Editing a nanobody against an RsbRD N-terminal domain protein

The target is an RsbT co-antagonist protein RsbRD N-terminal domain-containing protein from a Deltaproteobacteria bacterium, and the sequence may cover just one domain. Nothing here was measured in the laboratory: all structures and binding effects are computational predictions.

Target sequence: MEDLVINELTAIKTMVIRWKEAYLRDAPLDGGGEFLVEEFREEVTSYVVPYVRRLFENKYLNEAEVSDFLGSCYLQVEELQNALEELEHSWLRIVDKG

Starting nanobody sequence: QVQLVESGGGVVQPGRSLRLSCAASGSVSTISVMGWYRQAPGKQRELVASIRIGGGKTNYADSVKGRFTISRDNSKNTMYLQMNSLKPEDTAVYYCYARSIDISDIARSTPEAYWGQGTQVTVSS

Predicted starting complex, target first:
Amino acid sequence: MEDLVINELTAIKTMVIRWKEAYLRDAPLDGGGEFLVEEFREEVTSYVVPYVRRLFENKYLNEAEVSDFLGSCYLQVEELQNALEELEHSWLRIVDKG
Amino acid sequence: QVQLVESGGGVVQPGRSLRLSCAASGSVSTISVMGWYRQAPGKQRELVASIRIGGGKTNYADSVKGRFTISRDNSKNTMYLQMNSLKPEDTAVYYCYARSIDISDIARSTPEAYWGQGTQVTVSS
């Protein structure tokens, strides 16, 4: 894999992680997290997937490299889902006690 | 920064209509998604409808499909929610929502969420 390609993929991965952190920071505590996770998944699909597919079509990446990179990006979506579920579970306990 | 100002809430009888408006100002060119969420007392906040800027793709909660329509006036940076055939279960505080992403430098971008303060919609006899 060429150095220019490695640098581009690293920048995109850093962006996806930063996006996850922003979604978590901005999420309301009182619900709606599931829909924000779907919004984030759509952002990854809309902005990351076409770029990585173009790299594959131009032979900068092989099939395994595409699968590994996209898998690592979608893992961030799963991490957001888990974190937001924990926040919403904590809110439901507070409301039940109130 | 983006500011969202909601209007159009109120008290109406079942079967009637309301139109909510959300005017966006500030850095509006970076808005990628706008939408409406609602929250009834003691319930979780839920998506009602959303619209993607640039493609116009819309999403609706199943409970409002066929009754509510989201739209946007590009020239006024204003989003609307037309709510027809209102039911008591539509009673909630409705929040305008926007997500901004600066797509001109996507690799350095950080998404930002903005929420309005909410407008009450009450559907009762």

Residues are numbered sequentially along each chain, not by an antibody scheme.

The starting design lays its CDR3 loop across the target's helices, against aromatic Trp19, Tyr23 and Tyr47 and charged Arg18, Arg25, Asp26, Glu39 and Glu43. From CDR2, Arg52 and Lys57 reach the target's Glu42, with Arg52 also meeting Glu43. The framework takes part too: the binder's Gln39, Gln44, Arg45 and Trp115 line the target loop from Pro28 to Gly32, while its Tyr37 and Leu47 rest on the target's Phe35. Each step edits the current lead, the best design so far.

Step 1. Ile103His changes a CDR3 residue that rests against the target's Tyr47. With the starting design as the baseline, the edit raises predicted affinity, and this version becomes the current lead. His103 keeps the Tyr47 contact and adds a hydrogen bond to the target's Glu43. A flat ring bearing polar nitrogens probably suits a spot bordered by both an aromatic and an acid.

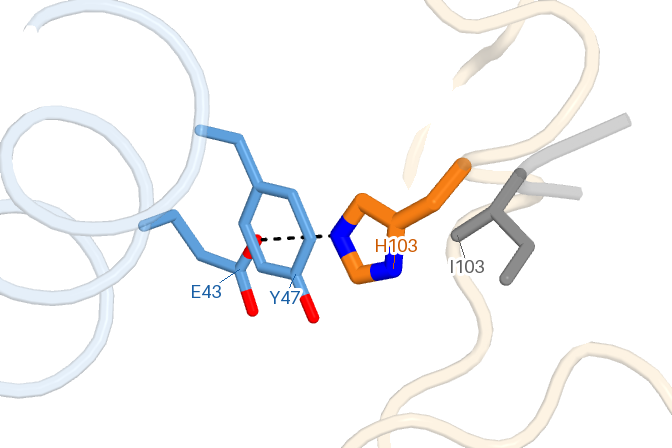
Ile103His with the target's Glu43 and Tyr47; in close-ups the old side chain is gray, the new one orange and target residues blue. Here and below, any dashes link polar atoms that lie close in one sampled model; some don't hold up in repeat predictions, and the text doesn't count them.

Step 2. Pro111Leu replaces a CDR3 proline lying on the target's Trp19, Ala22 and Tyr23. In terms of binding, it presumably makes the binder far inferior to the current lead. Leu111 retains Trp19 and Tyr23, but the pose shifts, and the binder's Arg45 loses contacts with the target's Pro28 and Asp30. Proline's rigid ring may be helping this version of CDR3 sit correctly.

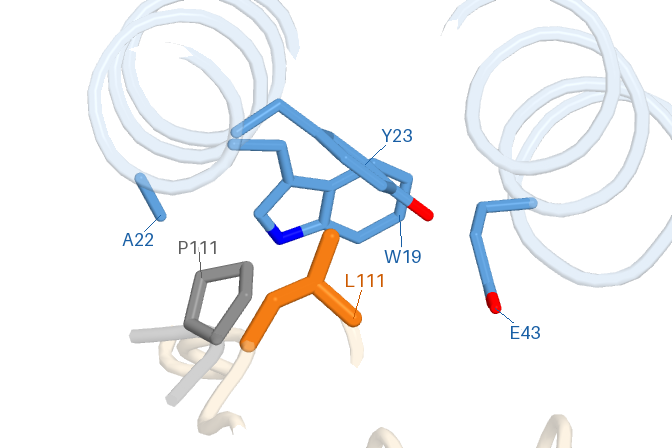
Pro111Leu with the target's Trp19, Ala22, Tyr23 and Glu43.

Step 3. Arg99Ser shortens a CDR3 side chain that lies against the target's Tyr23 and forms salt bridges with Asp26 and Glu39. When you put it into the binder, predicted affinity falls. Ser99 touches only Tyr23, and the binder's Ala107 and Ser109 lose their backbone hydrogen bonds to the target's Arg18. This acidic patch likely favors a long, positively charged partner.

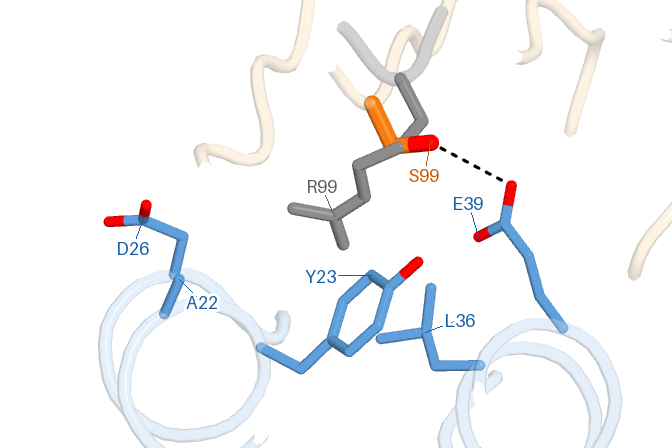
Arg99Ser with the target's Tyr23, Asp26 and Glu39.

Step 4. Ile106Pro alters a CDR3 residue touching the target's Met15, Trp19 and Tyr47. The edit is predicted to improve binding and joins His103 in the current lead. Pro106 gives up the aromatic contacts, stays against Met15 and makes a backbone hydrogen bond to the target's Arg18. Since proline restricts the backbone, a better-set loop may outweigh the lost packing.

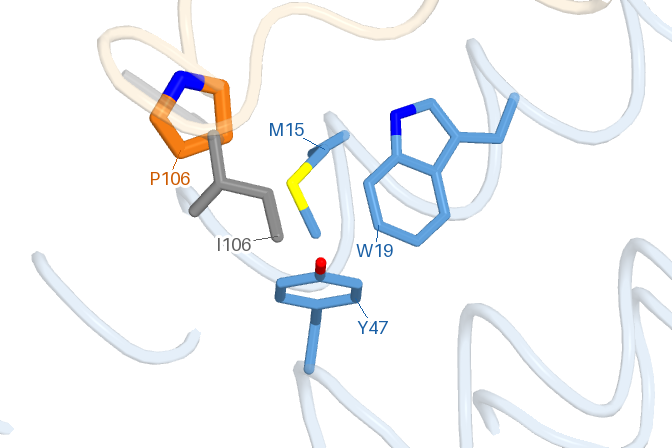
Ile106Pro with the target's Met15, Trp19 and Tyr47.

Step 5. Pro111Leu is tried on the updated lead, where Pro111 touches the target's Trp19 and Ala22 and its backbone hydrogen-bonds to Arg25. Against that baseline, the edit sharply lowers predicted affinity. Leu111 adds Tyr23 but drops the Arg25 bond, and the binder's Arg45 again slips from the target's Pro28 and Asp30. The extra local packing apparently fails to offset these losses.

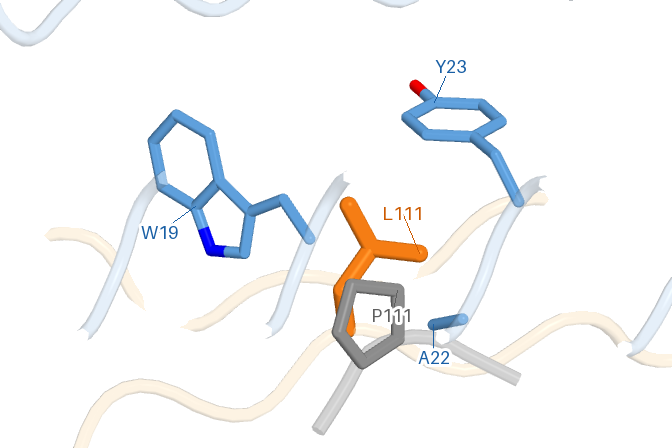
Pro111Leu with the target's Trp19, Ala22 and Tyr23.

Step 6. Arg52Tyr/Pro111Leu pairs the same proline replacement with an edit to the CDR2 arginine that forms salt bridges with the target's Glu42 and Glu43. The resulting binder is predicted to be far inferior to the current lead. Tyr52 lies against both glutamates and hydrogen-bonds to the backbone of the target's Glu39, but carries no charge. Leu111 makes the contacts seen in step 5, where it was costly alone, so the tyrosine's share is unclear.

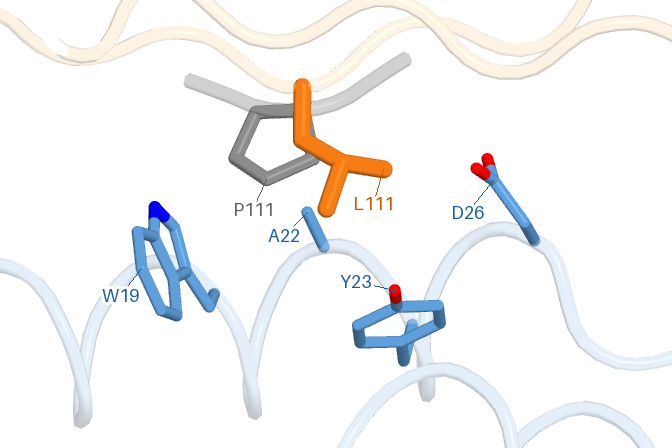
Pro111Leu with the target's Trp19, Ala22, Tyr23 and Asp26.

Step 7. Gly54Ser/Ala113Leu changes a CDR2 glycine with no lasting target contact and a CDR3 alanine that touches the target's Asp26 and hydrogen-bonds to it through the backbone. With both edits in, predicted affinity falls. Ser54 finds no steady partner, and Leu113 stays against Asp26 without the hydrogen bond. Some framework contacts also go. The lost bond may matter, but neither edit can be singled out.

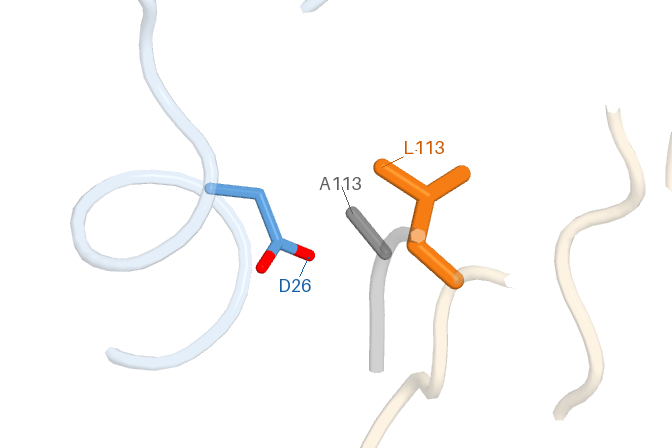
Ala113Leu with the target's Asp26.

Step 8. Arg52Tyr, now alone, replaces the arginine paired with the target's Glu42 and Glu43. It probably impairs binding severely. Tyr52 merely rests against Glu42, and the binder's Tyr37 leaves the target's Phe35. The likely lesson is that a neutral ring cannot substitute for a positive charge facing these acids.

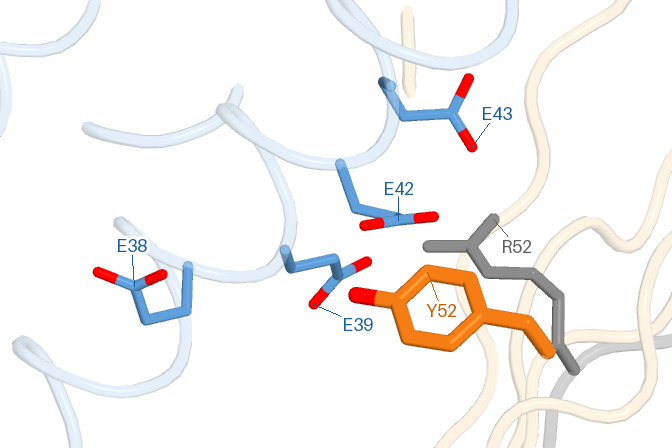
Arg52Tyr with the target's Glu39, Glu42 and Glu43.

Step 9. Ile101Met swaps a CDR3 residue nestled against the target's Trp19 and Glu43. Predicted affinity stays about at baseline, and the current lead keeps isoleucine. Met101 touches the same residues, suggesting that a medium-sized hydrophobic side chain serves here, branched or not.

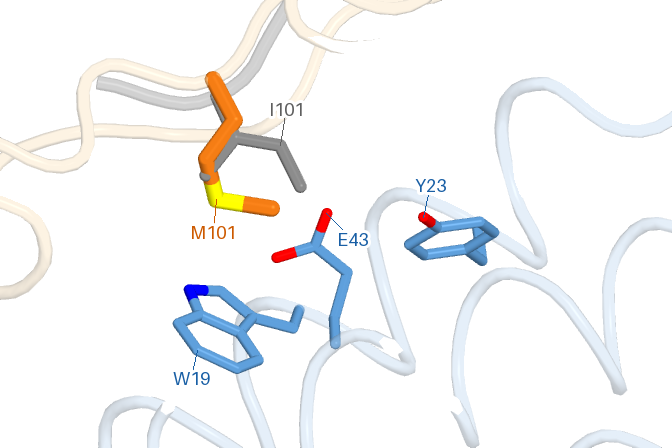
Ile101Met with the target's Trp19, Tyr23 and Glu43.

Step 10. Pro111Phe puts an aromatic ring in place of the proline that touches the target's Trp19 and Ala22 and bonds to Arg25. For binding, this presumably leaves the design far inferior to the current lead. Phe111 preserves all those contacts, so they do not explain the result. The binder's Gln44, Arg45 and Tyr97 each lose some packing, hinting that the change disturbs the fit farther away.

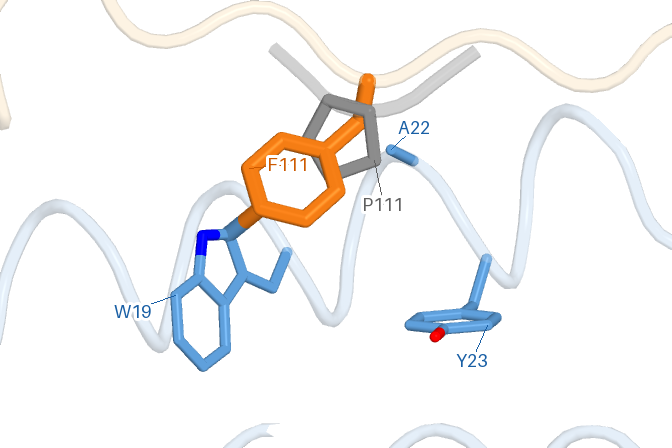
Pro111Phe with the target's Trp19, Ala22 and Tyr23.

Step 11. Arg52His offers another replacement for the arginine that bridges to the target's Glu42 and Glu43. When you introduce it, predicted affinity falls. His52 touches Glu42 without forming a salt bridge. Histidine is shorter and mostly uncharged at neutral pH, which again points to the value of arginine's reach and charge.

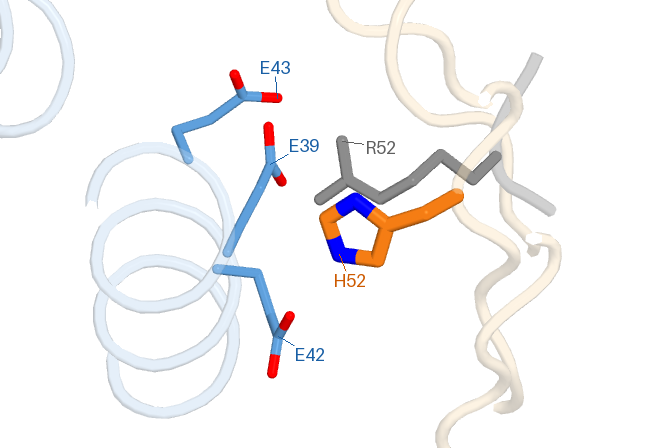
Arg52His with the target's Glu39, Glu42 and Glu43.

Step 12. Glu112Asn neutralizes a CDR3 residue that forms a salt bridge with the target's Arg25 but also sits near the like-charged Asp26. The edit probably makes little difference to binding and is not carried forward. Asn112 hydrogen-bonds to Arg25, so weaker attraction and relief from repulsion may roughly cancel.

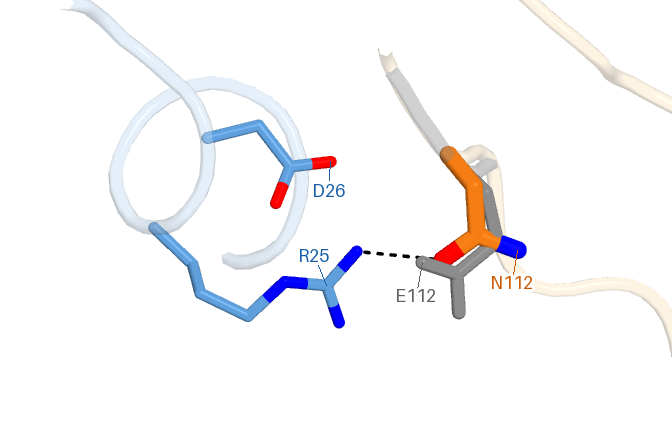
Glu112Asn with the target's Arg25 and Asp26.

Step 13. Val33Asn/His103Val changes a CDR1 valine resting on the target's Glu39 and the histidine that touches Tyr47 and bonds to Glu43. Relative to the current lead, the pair lowers predicted affinity. Asn33 only grazes Glu39 and Glu43, while Val103 meets Trp19 and Tyr47 but cannot supply the hydrogen bond. The binder's Arg52 also loses its salt bridge to Glu42. Either edit could be responsible.

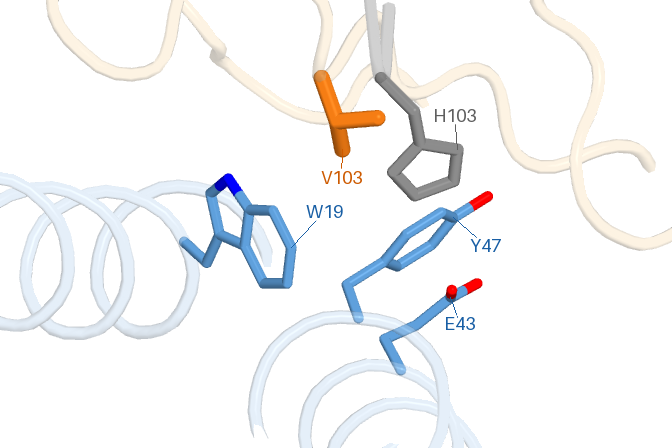
His103Val with the target's Trp19, Glu43 and Tyr47.

Step 14. Pro111Leu/Ala113Leu replaces both the proline beside the target's Trp19, Ala22 and Arg25 and the alanine bonded to Asp26. The pair is predicted to make the binder superior to the current lead, and both edits are kept. Leu111 touches Trp19 and Tyr23, and Leu113 touches Tyr23 and Asp26, although the backbone hydrogen bonds at these positions are gone. Pro111Leu did poorly alone, as did Ala113Leu alongside Gly54Ser. Together, the leucines may enclose Tyr23 well enough to support a loop arrangement that no longer needs proline.

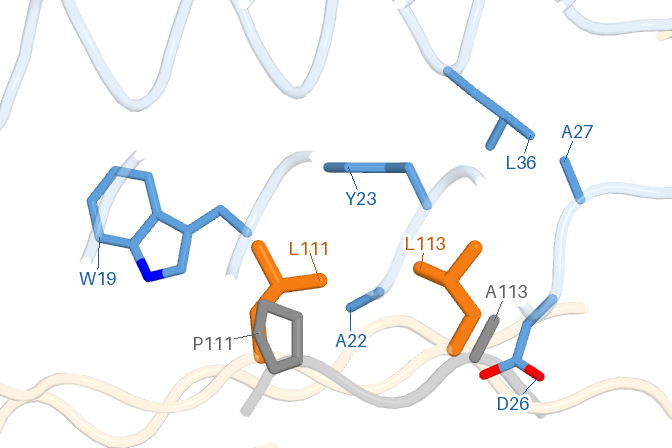
Pro111Leu/Ala113Leu with the target's Trp19, Ala22, Tyr23 and Asp26.

Step 15. Tyr97Gly removes a side chain at the base of CDR3 that lies against the target's Leu36 and Glu39 and hydrogen-bonds to the latter. When you make this edit, predicted affinity falls steeply. Gly97 has no lasting target contact, and the binder's Tyr37 loses the target's Gly32. Glycine probably leaves a gap where tyrosine supplied both bulk and a polar tip.

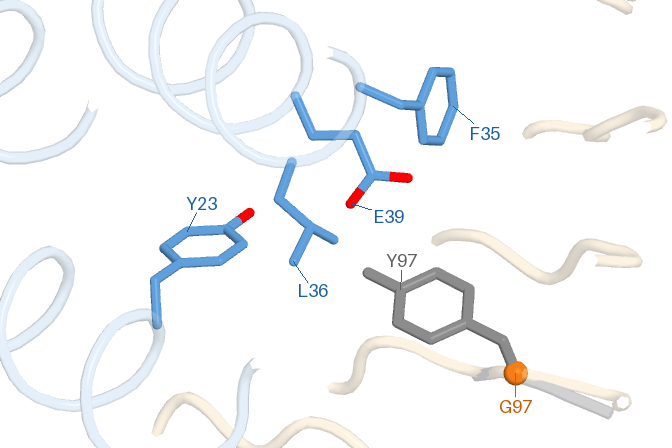
Tyr97Gly with the target's Phe35, Leu36 and Glu39.

Step 16. His103Leu/Leu113Arg replaces the histidine, now touching the target's Trp19, Tyr47 and Glu43, and the leucine against Tyr23 and Asp26. The pair is expected to impair binding greatly. Leu103 retains only Tyr47, while Arg113 touches Asp26 without a salt bridge and leaves Tyr23. Losing the Glu43 hydrogen bond and the aromatic packing could both contribute, but their effects cannot be separated.

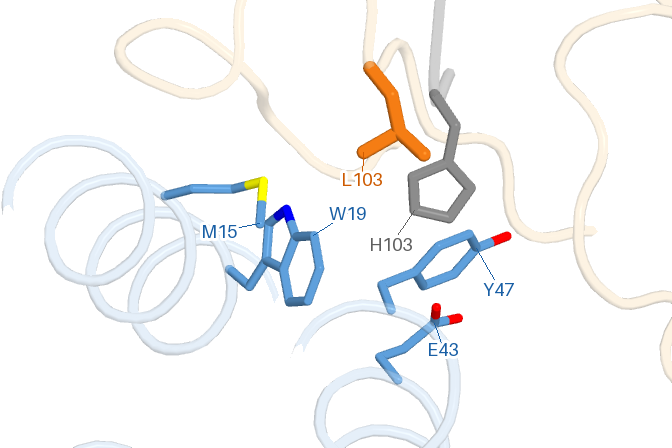
His103Leu with the target's Trp19, Glu43 and Tyr47.

Step 17. Arg52Asn/His103Ile changes the arginine, now paired only with the target's Glu42, and returns the histidine beside Trp19, Tyr47 and Glu43 to isoleucine. With the current lead as the baseline, the pair lowers predicted affinity. Asn52 makes no steady contact, and Ile103 keeps both aromatics but not the Glu43 hydrogen bond. Each edit removes an interaction with an acid, so both plausibly contribute.

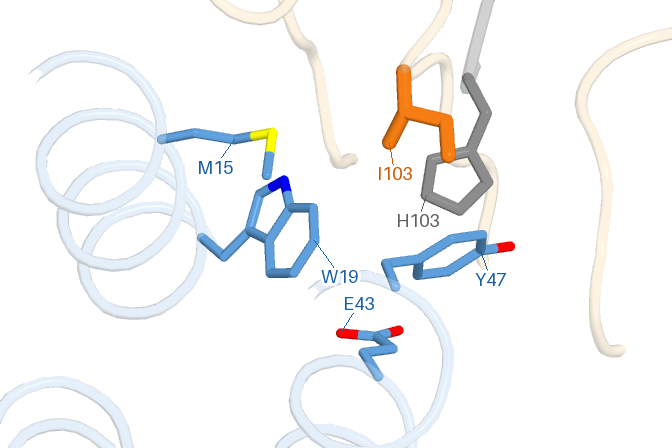
His103Ile with the target's Trp19, Glu43 and Tyr47.

The best design overall comes from step 14 and carries Ile103His/Ile106Pro/Pro111Leu/Ala113Leu. It is predicted to bind far better than the starting design, and its interface is modelled with confidence.

Final nanobody sequence: QVQLVESGGGVVQPGRSLRLSCAASGSVSTISVMGWYRQAPGKQRELVASIRIGGGKTNYADSVKGRFTISRDNSKNTMYLQMNSLKPEDTAVYYCYARSIDHSDPARSTLELYWGQGTQVTVSS

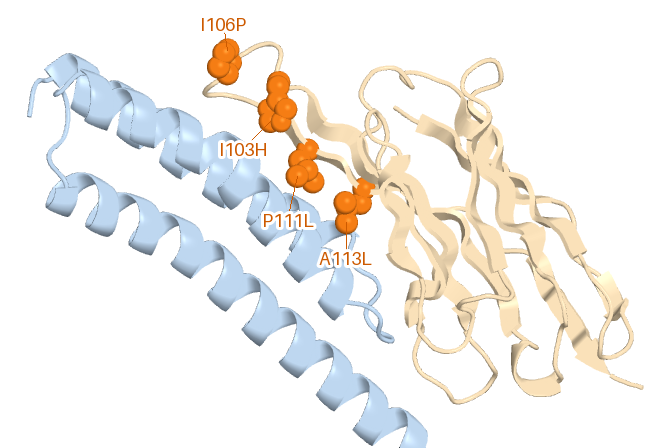
The whole final complex, with the target pale blue, the binder pale orange and side chains that differ from the start as orange spheres.

Against this target, the predictions favor positive and hydrogen-bonding side chains facing the acidic helix. In the final model, the binder's Arg52 pairs with the target's Glu42, Arg99 and His103 engage Glu43, and Tyr97 covers Leu36 while bonding to Glu39. Avoid neutral replacements at 52, a short side chain at 99 and glycine at 97. At 103, histidine is preferred to isoleucine, and the other designs with an aliphatic residue there also fared worse, though each carried a second edit.

Around the target's Trp19 and Tyr23, the predictions favor hydrophobic side chains on a well-shaped CDR3: isoleucine or methionine at 101, proline at 106, and leucines at 111 and 113 as a pair. Avoid putting leucine or phenylalanine at 111 on its own. Position 112 accepts either glutamate or asparagine beside the target's Arg25. Finally, the binder's Gln44 and Arg45 were never edited, but their contacts often loosened in designs with weaker predicted binding, so their fit against the target's Pro28 to Gly32 loop and Leu92 appears worth preserving.